The starting design was an antibody Fv set against a largely helical face of a phosphopantetheine-binding protein from Alteromonadaceae.

Target: MNNEQTLKTVITRLILEIAPEADIESLDPNEDFREELDLDSIDFMNLLEAVNLETGVTISESDYDQVNTLQSMIEYIESKK

Starting design: VH: QVQLQESGPGLVKPSETLSLTCTVSGFSVGLYVHHWVRQAPGKGLEWLGVISVLEDNNYNTPFTSRLTISVDTSKNQFSLKLSSVTAADTAVYYCARLKNMAIAHWGQGTLVTVSS VL: EIVLTQSPDFQSVTPKEKVTITCRASQSVGTSLHWYQQKPDQSPKLLIKHATTLLSGIPSRFSGSGSGTDFTLTINSLEAEDAATYYCQQGLQLPATFGQGTKLEIK

Computed backbone of the complex, before any changes:
């Protein structure tokens, strides 16, 4: 399993752990997942904390608007590796 | 069902390397963050380090020069090596998995004694 | 590093009494504070996650409260089986840190 597949699996699991009702199976990875999954700002902050803990990559506050899709978050994490 | 099991030698000589393996079942080792935690006899819990899902390590400061945590996805295992051990490294060693930002799944622990 | 200080270190308690254990963090951890129970010769067991959320299968006599820097674990009517050492742990940042533990014994 390559890093992209691993990150997709991990991030979708983290979203479901934070928001168990999220319809992750219908999510287009290039659509804004906060809007599509109805995640509030607390959910998003918890997700970023979980991503930091799970991957070792910290997403800077200045970059939050760069990680608003599943695909862009994966690309961001891979770029910081 | 999620299970973690530590294995390795129970006795290690001073100055040698302590080596432990955690075998996991019920999940793929590479898809979760794994921790090592130890507990000296009669003492509290001491966090040793973690390996991320990208295989990046983060070690507690006192151990940065002596500790290696690694993953073997083909065997569904992760491991700990602690070099240059002394009697102070005598402890029960636990492997553990994170879930919901908490350490929810623990192995049963294995006692390692450092003695001549 | 976030230091967690528990109080008391040790308490001898009578069954049926209410027991309160505190955990104070050196800086805010929000609600990322977890409680573990450890009985002799056993691994730690997660009781409460995120300050207040009781794990499935944990008796309702256990509860957690607090946010920020001050947290409390409460056992509302102590049972003999609750004799154990209790640890808090912050999950906000690495290195993960544990409190020093609170040992409860039955009188």
């Amino acid at each position: 399993m390559n890093n992209e597949q691993t990150l997709k699996t991990v991030i979708t699991r983290l979203i479901l752990e934070i928001a168990p009702e999220a319809d992750i199976e219908s999510l287009d990875p290039n659509e804004d997942f906060r809007e599509e999954l109805d995640l509030d700002s607390i959910d998003f902050m918890n997700l970023l904390e979980a991503v930091n803990l799970e991957t070792g990559v910290t997403i800077s506050e200045s970059d939050y608007d760069q990680v608003n899709t599943l695909q862009s978050m994966i690309e961001y994490i891979e770029s910081k590796k | 069902q999620v299970q973690l099991q530590e294995s390795g030698p129970g006795l290690v000589k001073p100055s040698e390397t302590l080596s432990l393996t955690c075998t996991v079942s019920g999940f793929s080792v590479g898809l979760y963050v794994h921790h090592w935690v130890r507990q000296a006899p009669g003492k509290g819990l001491e966090w040793l380090g973690v390996i991320s899902v990208l295989e990046d390590n983060n070690y507690n400061t006192p151990f940065t020069s002596r500790l290696t945590i690694s993953v073997d996805t083909s065997k569904n295992q992760f491991s700990l090596k602690l070099s240059s051990v002394t009697a102070a490294d005598t402890a029960v060693y636990y492997c553990a998995r994170l879930k919901n930002m908490a350490i929810a799944h623990w192995g049963q622990g294995t006692l390692v004694t450092v003695s001549s | 590093e976030i230091v967690l200080t528990q109080s008391p270190d040790f308490q001898s308690v009578t069954p049926k009494e209410k027991v309160t254990i505190t955990c104070r963090a050196s800086q805010s951890v929000g609600t990322s504070l977890h409680w573990y129970q450890q009985k002799p010769d056993q691994s730690p067991k997660l009781l409460i996650k995120h300050a207040t959320t009781l794990l499935s299968g944990i008796p309702s006599r256990f509860s957690g409260s607090g946010s920020g820097t001050d947290f409390t674990l409460t056992i509302n009517s102590l049972e003999a089986e609750d004799a154990a050492t209790y640890y808090c742990q912050q999950g906000l940042q690495l290195p993960a840190t544990f409190g020093q533990g609170t040992k409860l014994e039955i009188k």

Residues are numbered sequentially along each chain, not by an antibody scheme. All structures and binding effects here are computational predictions that only experiments could confirm.

The heavy chain made most of the contacts. In CDR-H1, Leu31 rested on target Thr6 and Thr9, Tyr32 on target Arg13, and Val33 on target Glu54. In CDR-H2, Ser52, Val53 and Leu54 gathered around target Thr55. CDR-H3 placed Lys99 and Asn100 against target Glu17, and Leu98 and Met101 against target Leu53, which light Leu94 also touched. This design was the first baseline, the running best against which each mutant was compared.

## Mutant 1: light S32K

Swapping light Ser32 for lysine made the design less likely to bind, by the model. The serine, in CDR-L1, had only grazed target Glu49. Lysine might seem a natural partner for that acid, but the mutant could not be placed reliably on the target, so no contact explained the loss.

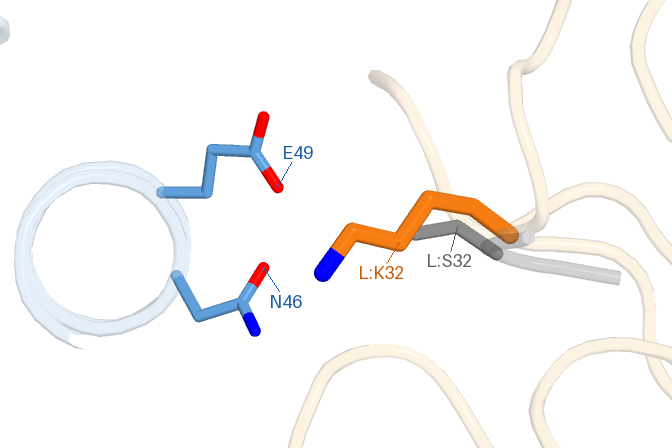
Light S32K overlaid on the earlier pose near target Asn46 and Glu49, with the old side chain gray, the new one orange and target residues blue. The close-ups each come from a single predicted structure, whose polar contacts are dashed; a bond that most other predictions lack is treated as absent in the text.

## Mutant 2: heavy K99E

With heavy K99E, the model rated binding far more likely. Lys99 had lain against target Glu17, whereas the glutamate hardly reached it. Charge pairing would have favored the lysine, so the contacts did not account for the gain. This mutant became the baseline.

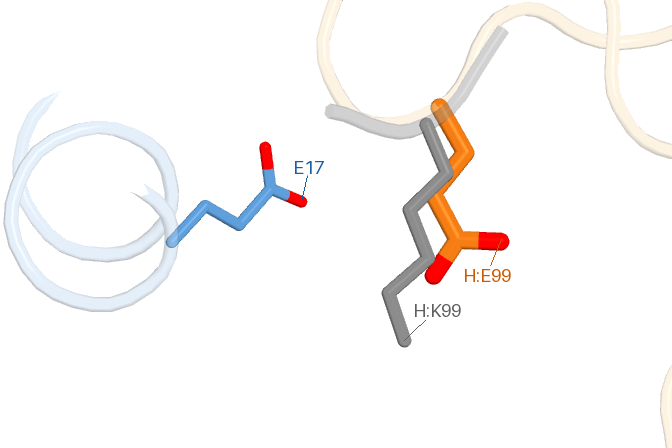
Heavy K99E beside target Glu17.

## Mutant 3: heavy V53N

Heavy V53N was predicted to be far less likely to bind. Val53 had nestled against target Val10 and Thr55 while its backbone hydrogen-bonded to that of target Glu54. The mutant had no dependable pose. A polar amide probably suited this partly hydrophobic spot poorly, and valine stayed.

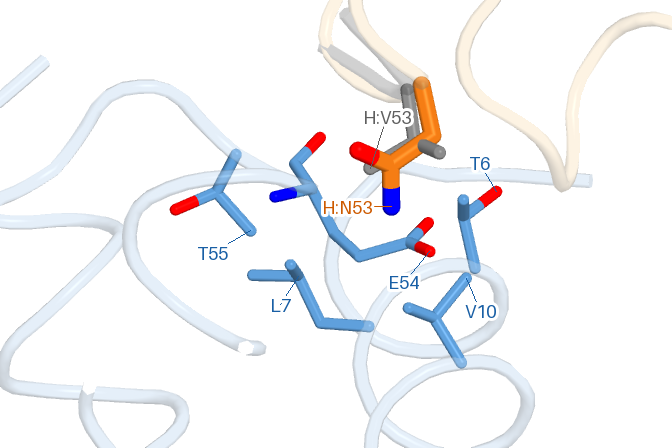
Heavy V53N overlaid on the earlier pose, among target Val10, Glu54 and Thr55.

## Mutant 4: heavy S52N/N100A

The double swap heavy S52N/N100A made binding far more likely in the model. In the baseline, Ser52 had leaned on target Thr55; Asn52 touched both Glu54 and Thr55 and hydrogen-bonded to the Thr55 backbone. Heavy Val53 also gained packing against target Glu54. In CDR-H3, Ala100 traded the asparagine's packing on target Glu17 for a hydrogen bond from its own backbone. A closer CDR-H2 fit may have helped, but neither swap was tested alone. Both entered the baseline.

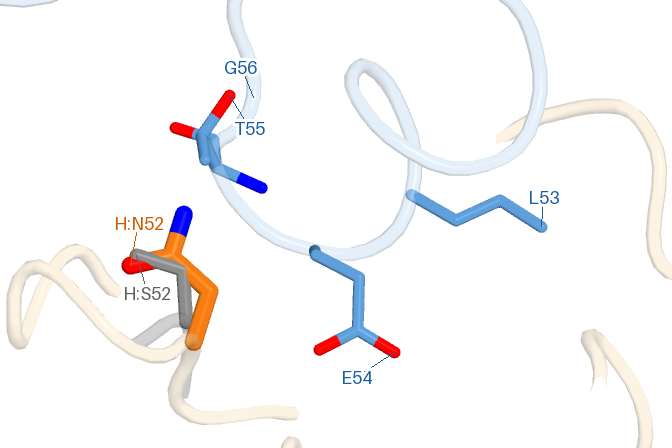
Heavy S52N with target Leu53, Glu54, Thr55 and Gly56.

## Mutant 5: heavy N52Q

Lengthening heavy Asn52 to glutamine left the design far less likely to bind, by the model. The pose shifted, and Gln52 touched and hydrogen-bonded to target Thr9 in place of the old contacts with Glu54 and Thr55. Heavy Val53 and Leu54 both lost target Thr55. The same amide on a longer arm apparently fitted this site poorly, and Asn52 was kept.

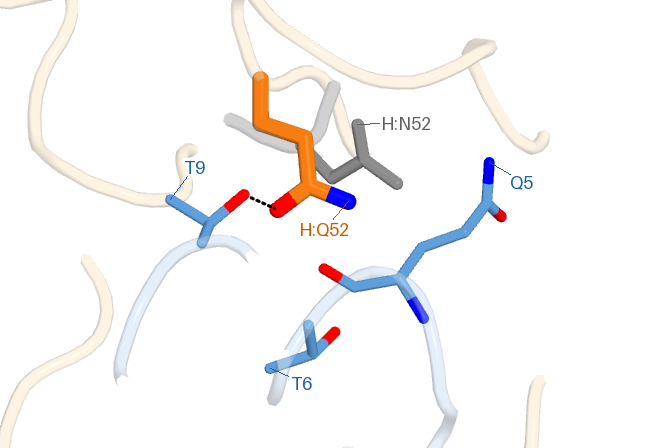
Heavy N52Q near target Gln5, Thr6 and Thr9, with the old binder overlaid on the new pose.

## Mutant 6: light S32N

Light S32N left the predicted likelihood of binding about the same. In the current baseline, Ser32 hydrogen-bonded to target Glu49, and asparagine did likewise. Either small, neutral polar residue seemed able to fill the role, so the baseline stood.

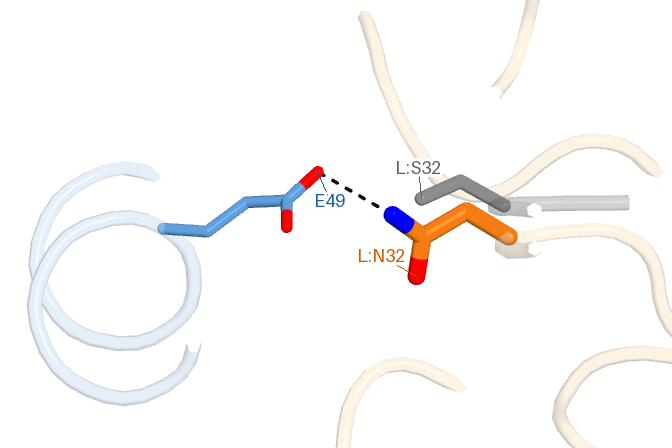
Light S32N beside target Glu49.

## Mutant 7: heavy L54F

The model judged heavy L54F less likely to bind. Leu54 had rested on target Leu7 and Thr55, and the ring reached target Asn3, Ile77 and Lys81 as well. However, heavy Asn52 and Val53 both lost their packing against target Glu54. The bulkier residue may have gained its contacts at its neighbors' expense. Leucine stayed.

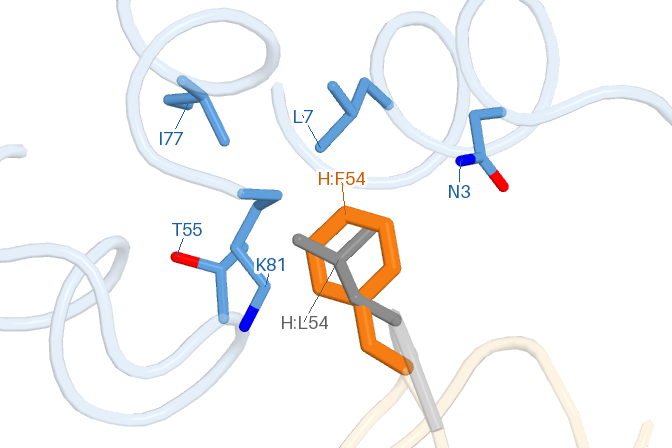
Heavy L54F among target Asn3, Leu7, Thr55, Ile77 and Lys81.

## Mutant 8: heavy Y32Q/N52Q

Binding was predicted to be far less likely with heavy Y32Q/N52Q. Gln32 only brushed target Arg13, where the tyrosine had packed. Gln52 stayed on target Glu54 and Thr55, but its hydrogen bond moved to the Leu53 backbone. Heavy Leu54 left target Thr55 for Asn3 and Thr6, and heavy Asp56 gained a salt bridge to target Lys81. N52Q alone had already been very costly, so the share due to Y32Q was unclear. Neither was kept.

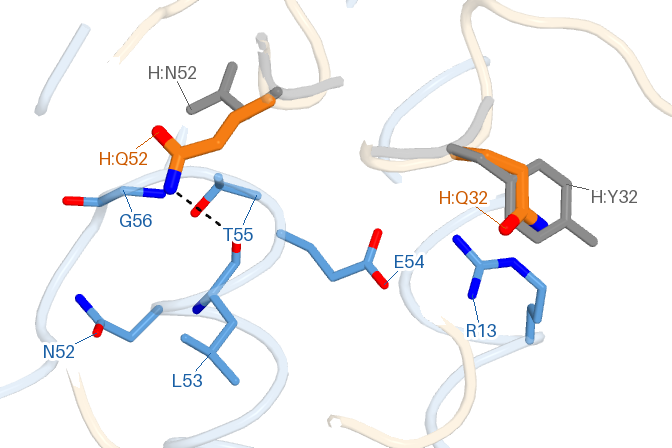
Heavy Y32Q/N52Q with target Arg13, Leu53, Glu54 and Thr55.

## Mutant 9: light G91L

Replacing light Gly91 with leucine made the design more likely to bind, by the model. The glycine, in CDR-L3, had scarcely reached target Leu53, whereas leucine settled against it. Heavy Asp56 also gained a salt bridge to target Lys81, while light Ser32 lost its hydrogen bond to target Glu49. Added nonpolar bulk near target Leu53 plausibly helped, and the swap joined the baseline.

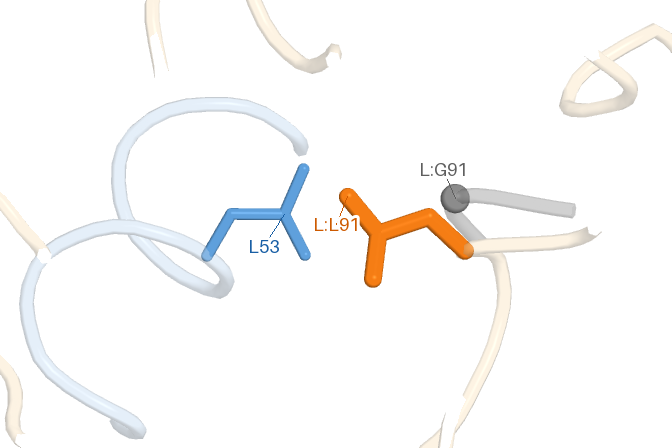
Light G91L beside target Leu53.

## Mutant 10: heavy Y32Q/L98H

Heavy Y32Q/L98H came out far less likely to bind in the model. Gln32 again lost most of the contact with target Arg13. His98 kept the leucine's contact with target Leu53 and added a hydrogen bond to Glu54. Elsewhere, heavy Leu31 reached target Met1, and the heavy Ala100 backbone bonded to target Glu17. Losing the tyrosine, putting a polar ring on a hydrophobic patch, or both could have outweighed these additions. The baseline was unchanged.

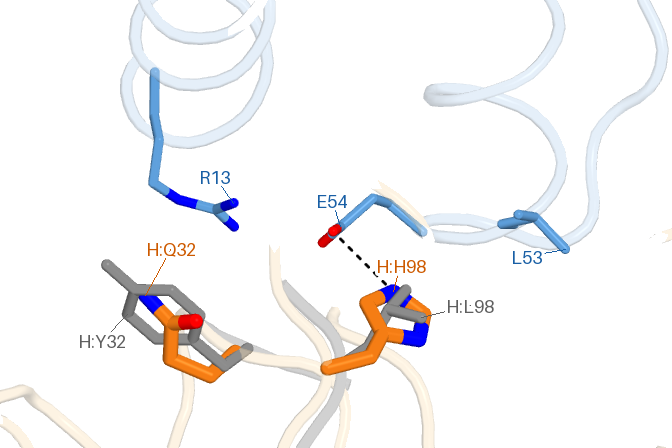
Heavy Y32Q/L98H with target Arg13, Leu53 and Glu54.

## Mutant 11: heavy V33H/E99N

By the model, heavy V33H/E99N made binding far less likely. Val33 had simply rested on target Glu54, while histidine touched and hydrogen-bonded to both Leu53 and Glu54. Asn99 barely met target Glu17, removing the like-charge pairing of Glu99. Both changes looked helpful on paper, so the contacts offered no clear explanation, although the histidine may have been too large. The pair was dropped.

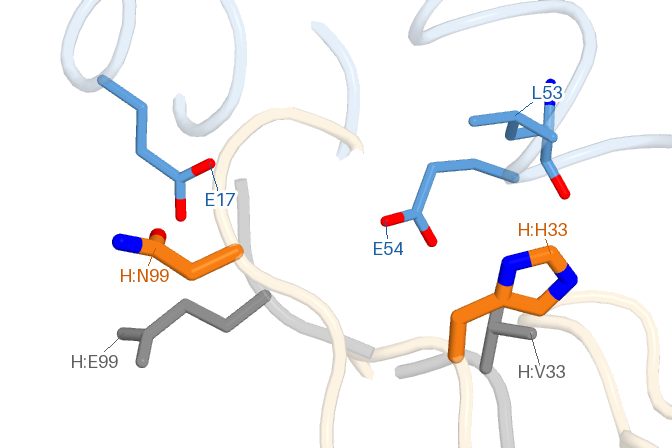
Heavy V33H/E99N with target Glu17, Leu53 and Glu54.

## Mutant 12: heavy Y32D

Aspartate in place of heavy Tyr32 was computed to make binding far less likely. It formed a salt bridge with target Arg13, but gave up the tyrosine's packing and brought a negative charge close to target Glu54. The bridge from heavy Asp56 to target Lys81 also disappeared. The new ion pair probably could not repay these costs, and tyrosine stayed.

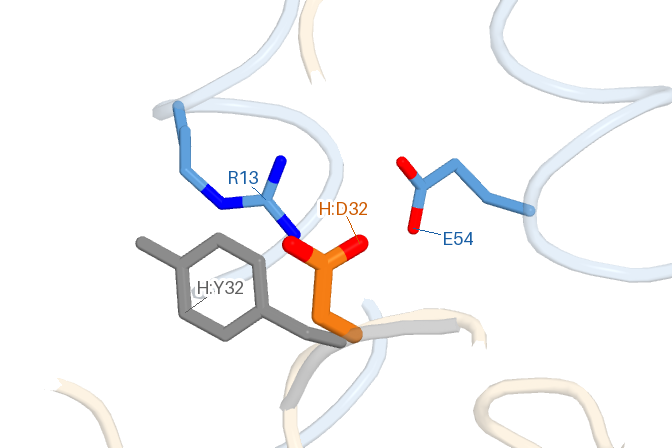
Heavy Y32D with target Arg13 and Glu54.

## Mutant 13: heavy Y32V

The heavy Y32V mutant was less likely to bind, according to the model. Valine only skimmed target Arg13. New contacts from heavy Leu98 to target Glu54, heavy Met101 to target Asn46 and light Ser32 to target Glu49 did not compensate. Together with the other swaps here, this suggested that the arginine favored a broad aromatic side chain to lie against. The baseline held.

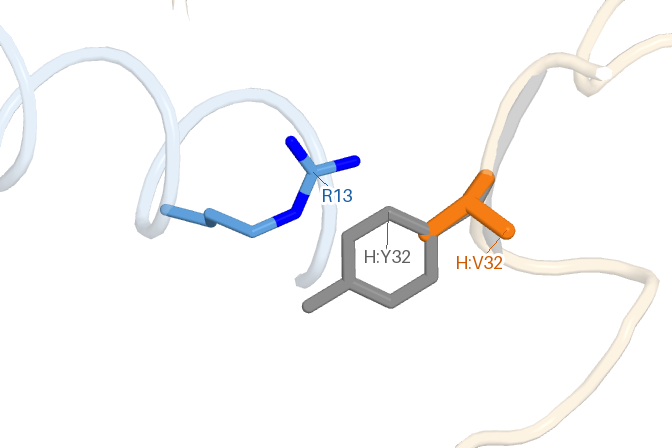
Heavy Y32V beside target Arg13.

## Mutant 14: heavy V33L

After heavy V33L, the model found the design far less likely to bind. Leucine reached target Leu53 as well as Glu54, but heavy Asn52 lost its packing on target Glu54, and heavy Val53 on both Glu54 and Thr55. One extra carbon may have been enough to push CDR-H2 away, consistent with the histidine mutant's result. Valine was retained.

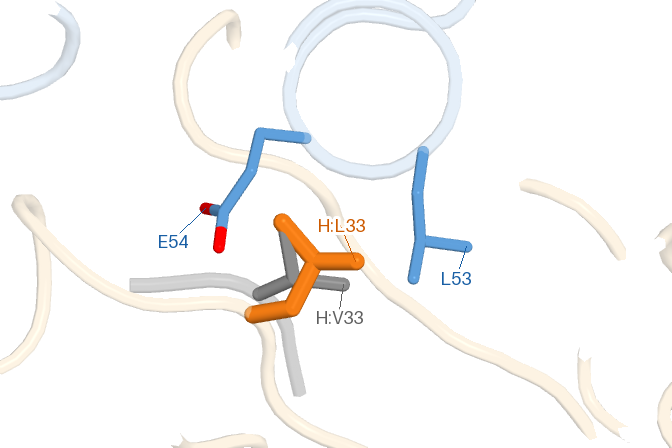
Heavy V33L with target Leu53 and Glu54.

## Mutant 15: heavy M101W

Heavy M101W was about as likely to bind as the baseline, by the model. Met101 had covered target Glu49, Ala50 and Leu53. Tryptophan gave up Leu53, added Ile18 and Asn46, and hydrogen-bonded to the Asn46 backbone. Light His50 gained a hydrogen bond to target Glu49, while heavy Asn52 lost its packing on target Glu54. Gains and losses seemed to cancel, and methionine stayed.

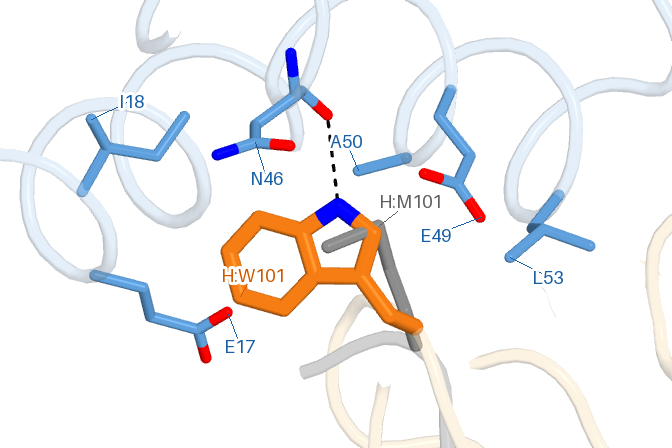
Heavy M101W among target Ile18, Asn46, Glu49, Ala50 and Leu53.

## Mutant 16: heavy D56N

The modelled chance of binding hardly moved with heavy D56N. The salt bridge from Asp56 to target Lys81 gave way to a glancing contact. Ion pairs at a flexible chain end often contribute little, which may have been true here. The baseline kept aspartate.

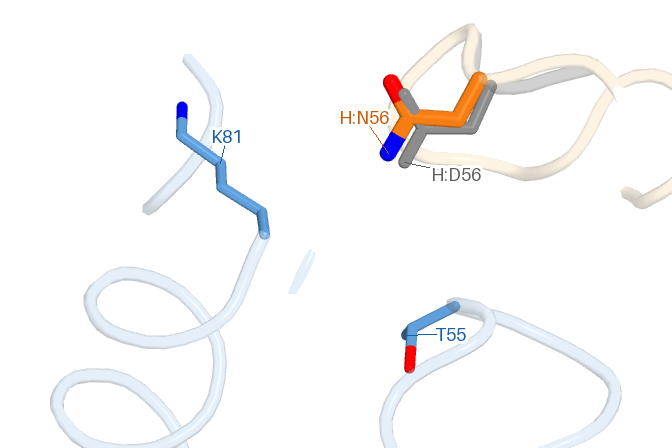
Heavy D56N with target Thr55 and Lys81.

## Mutant 17: light L91V

Shortening light Leu91 to valine made binding neither clearly more nor less likely in the model. Valine only just reached target Leu53, so close packing there could not fully explain the earlier gain over glycine. A nonpolar side chain, or simply a less flexible loop, may have sufficed. Leucine remained.

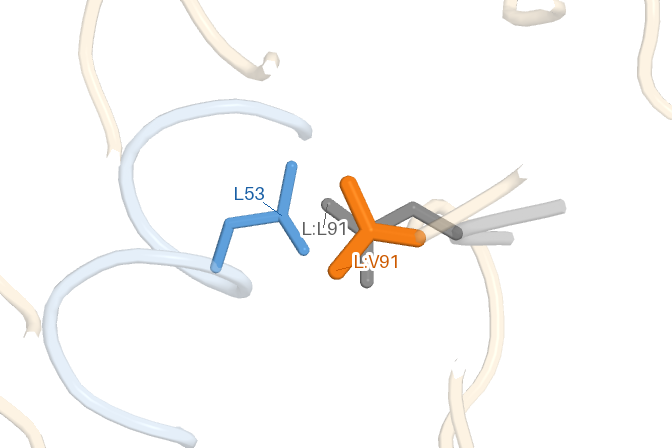
Light L91V beside target Leu53.

## The resulting design

The best design overall was mutant 9, carrying heavy S52N/K99E/N100A and light G91L. By the model, it was far more likely to bind than the start, and its interface was predicted with confidence.

Final design: VH: QVQLQESGPGLVKPSETLSLTCTVSGFSVGLYVHHWVRQAPGKGLEWLGVINVLEDNNYNTPFTSRLTISVDTSKNQFSLKLSSVTAADTAVYYCARLEAMAIAHWGQGTLVTVSS VL: EIVLTQSPDFQSVTPKEKVTITCRASQSVGTSLHWYQQKPDQSPKLLIKHATTLLSGIPSRFSGSGSGTDFTLTINSLEAEDAATYYCQQLLQLPATFGQGTKLEIK

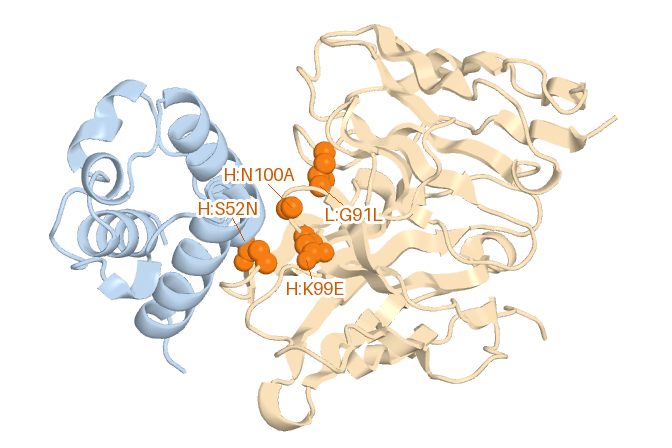
The whole final complex, with the target pale blue, the binder pale orange and the side chains that differ from the start as orange spheres.

## What this target wants

The predictions favored a close fit around target Glu54 and Thr55: a compact valine at heavy 33, asparagine at heavy 52, a hydrophobic valine at heavy 53 and leucine at heavy 54. They also favored an aromatic residue at heavy 32 against target Arg13. Target Leu53 was covered by nonpolar side chains at heavy 98, heavy 101 and light 91, where leucine and valine served about equally. Glutamate was preferred to lysine at heavy 99 for reasons the contacts did not reveal, and alanine at heavy 100 was supported only together with Asn52.

Heavy 56 and light 32 tolerated asparagine, and heavy 101 tolerated tryptophan. The predictions argued against extra bulk at heavy 33 or 54, glutamine at heavy 52, a polar amide at heavy 53, lysine at light 32 and loss of the ring at heavy 32. Added contacts or a tempting charge pair were a poor trade when they cost the packing on target Arg13 or loosened the hold of heavy Val53 on target Glu54 and Thr55.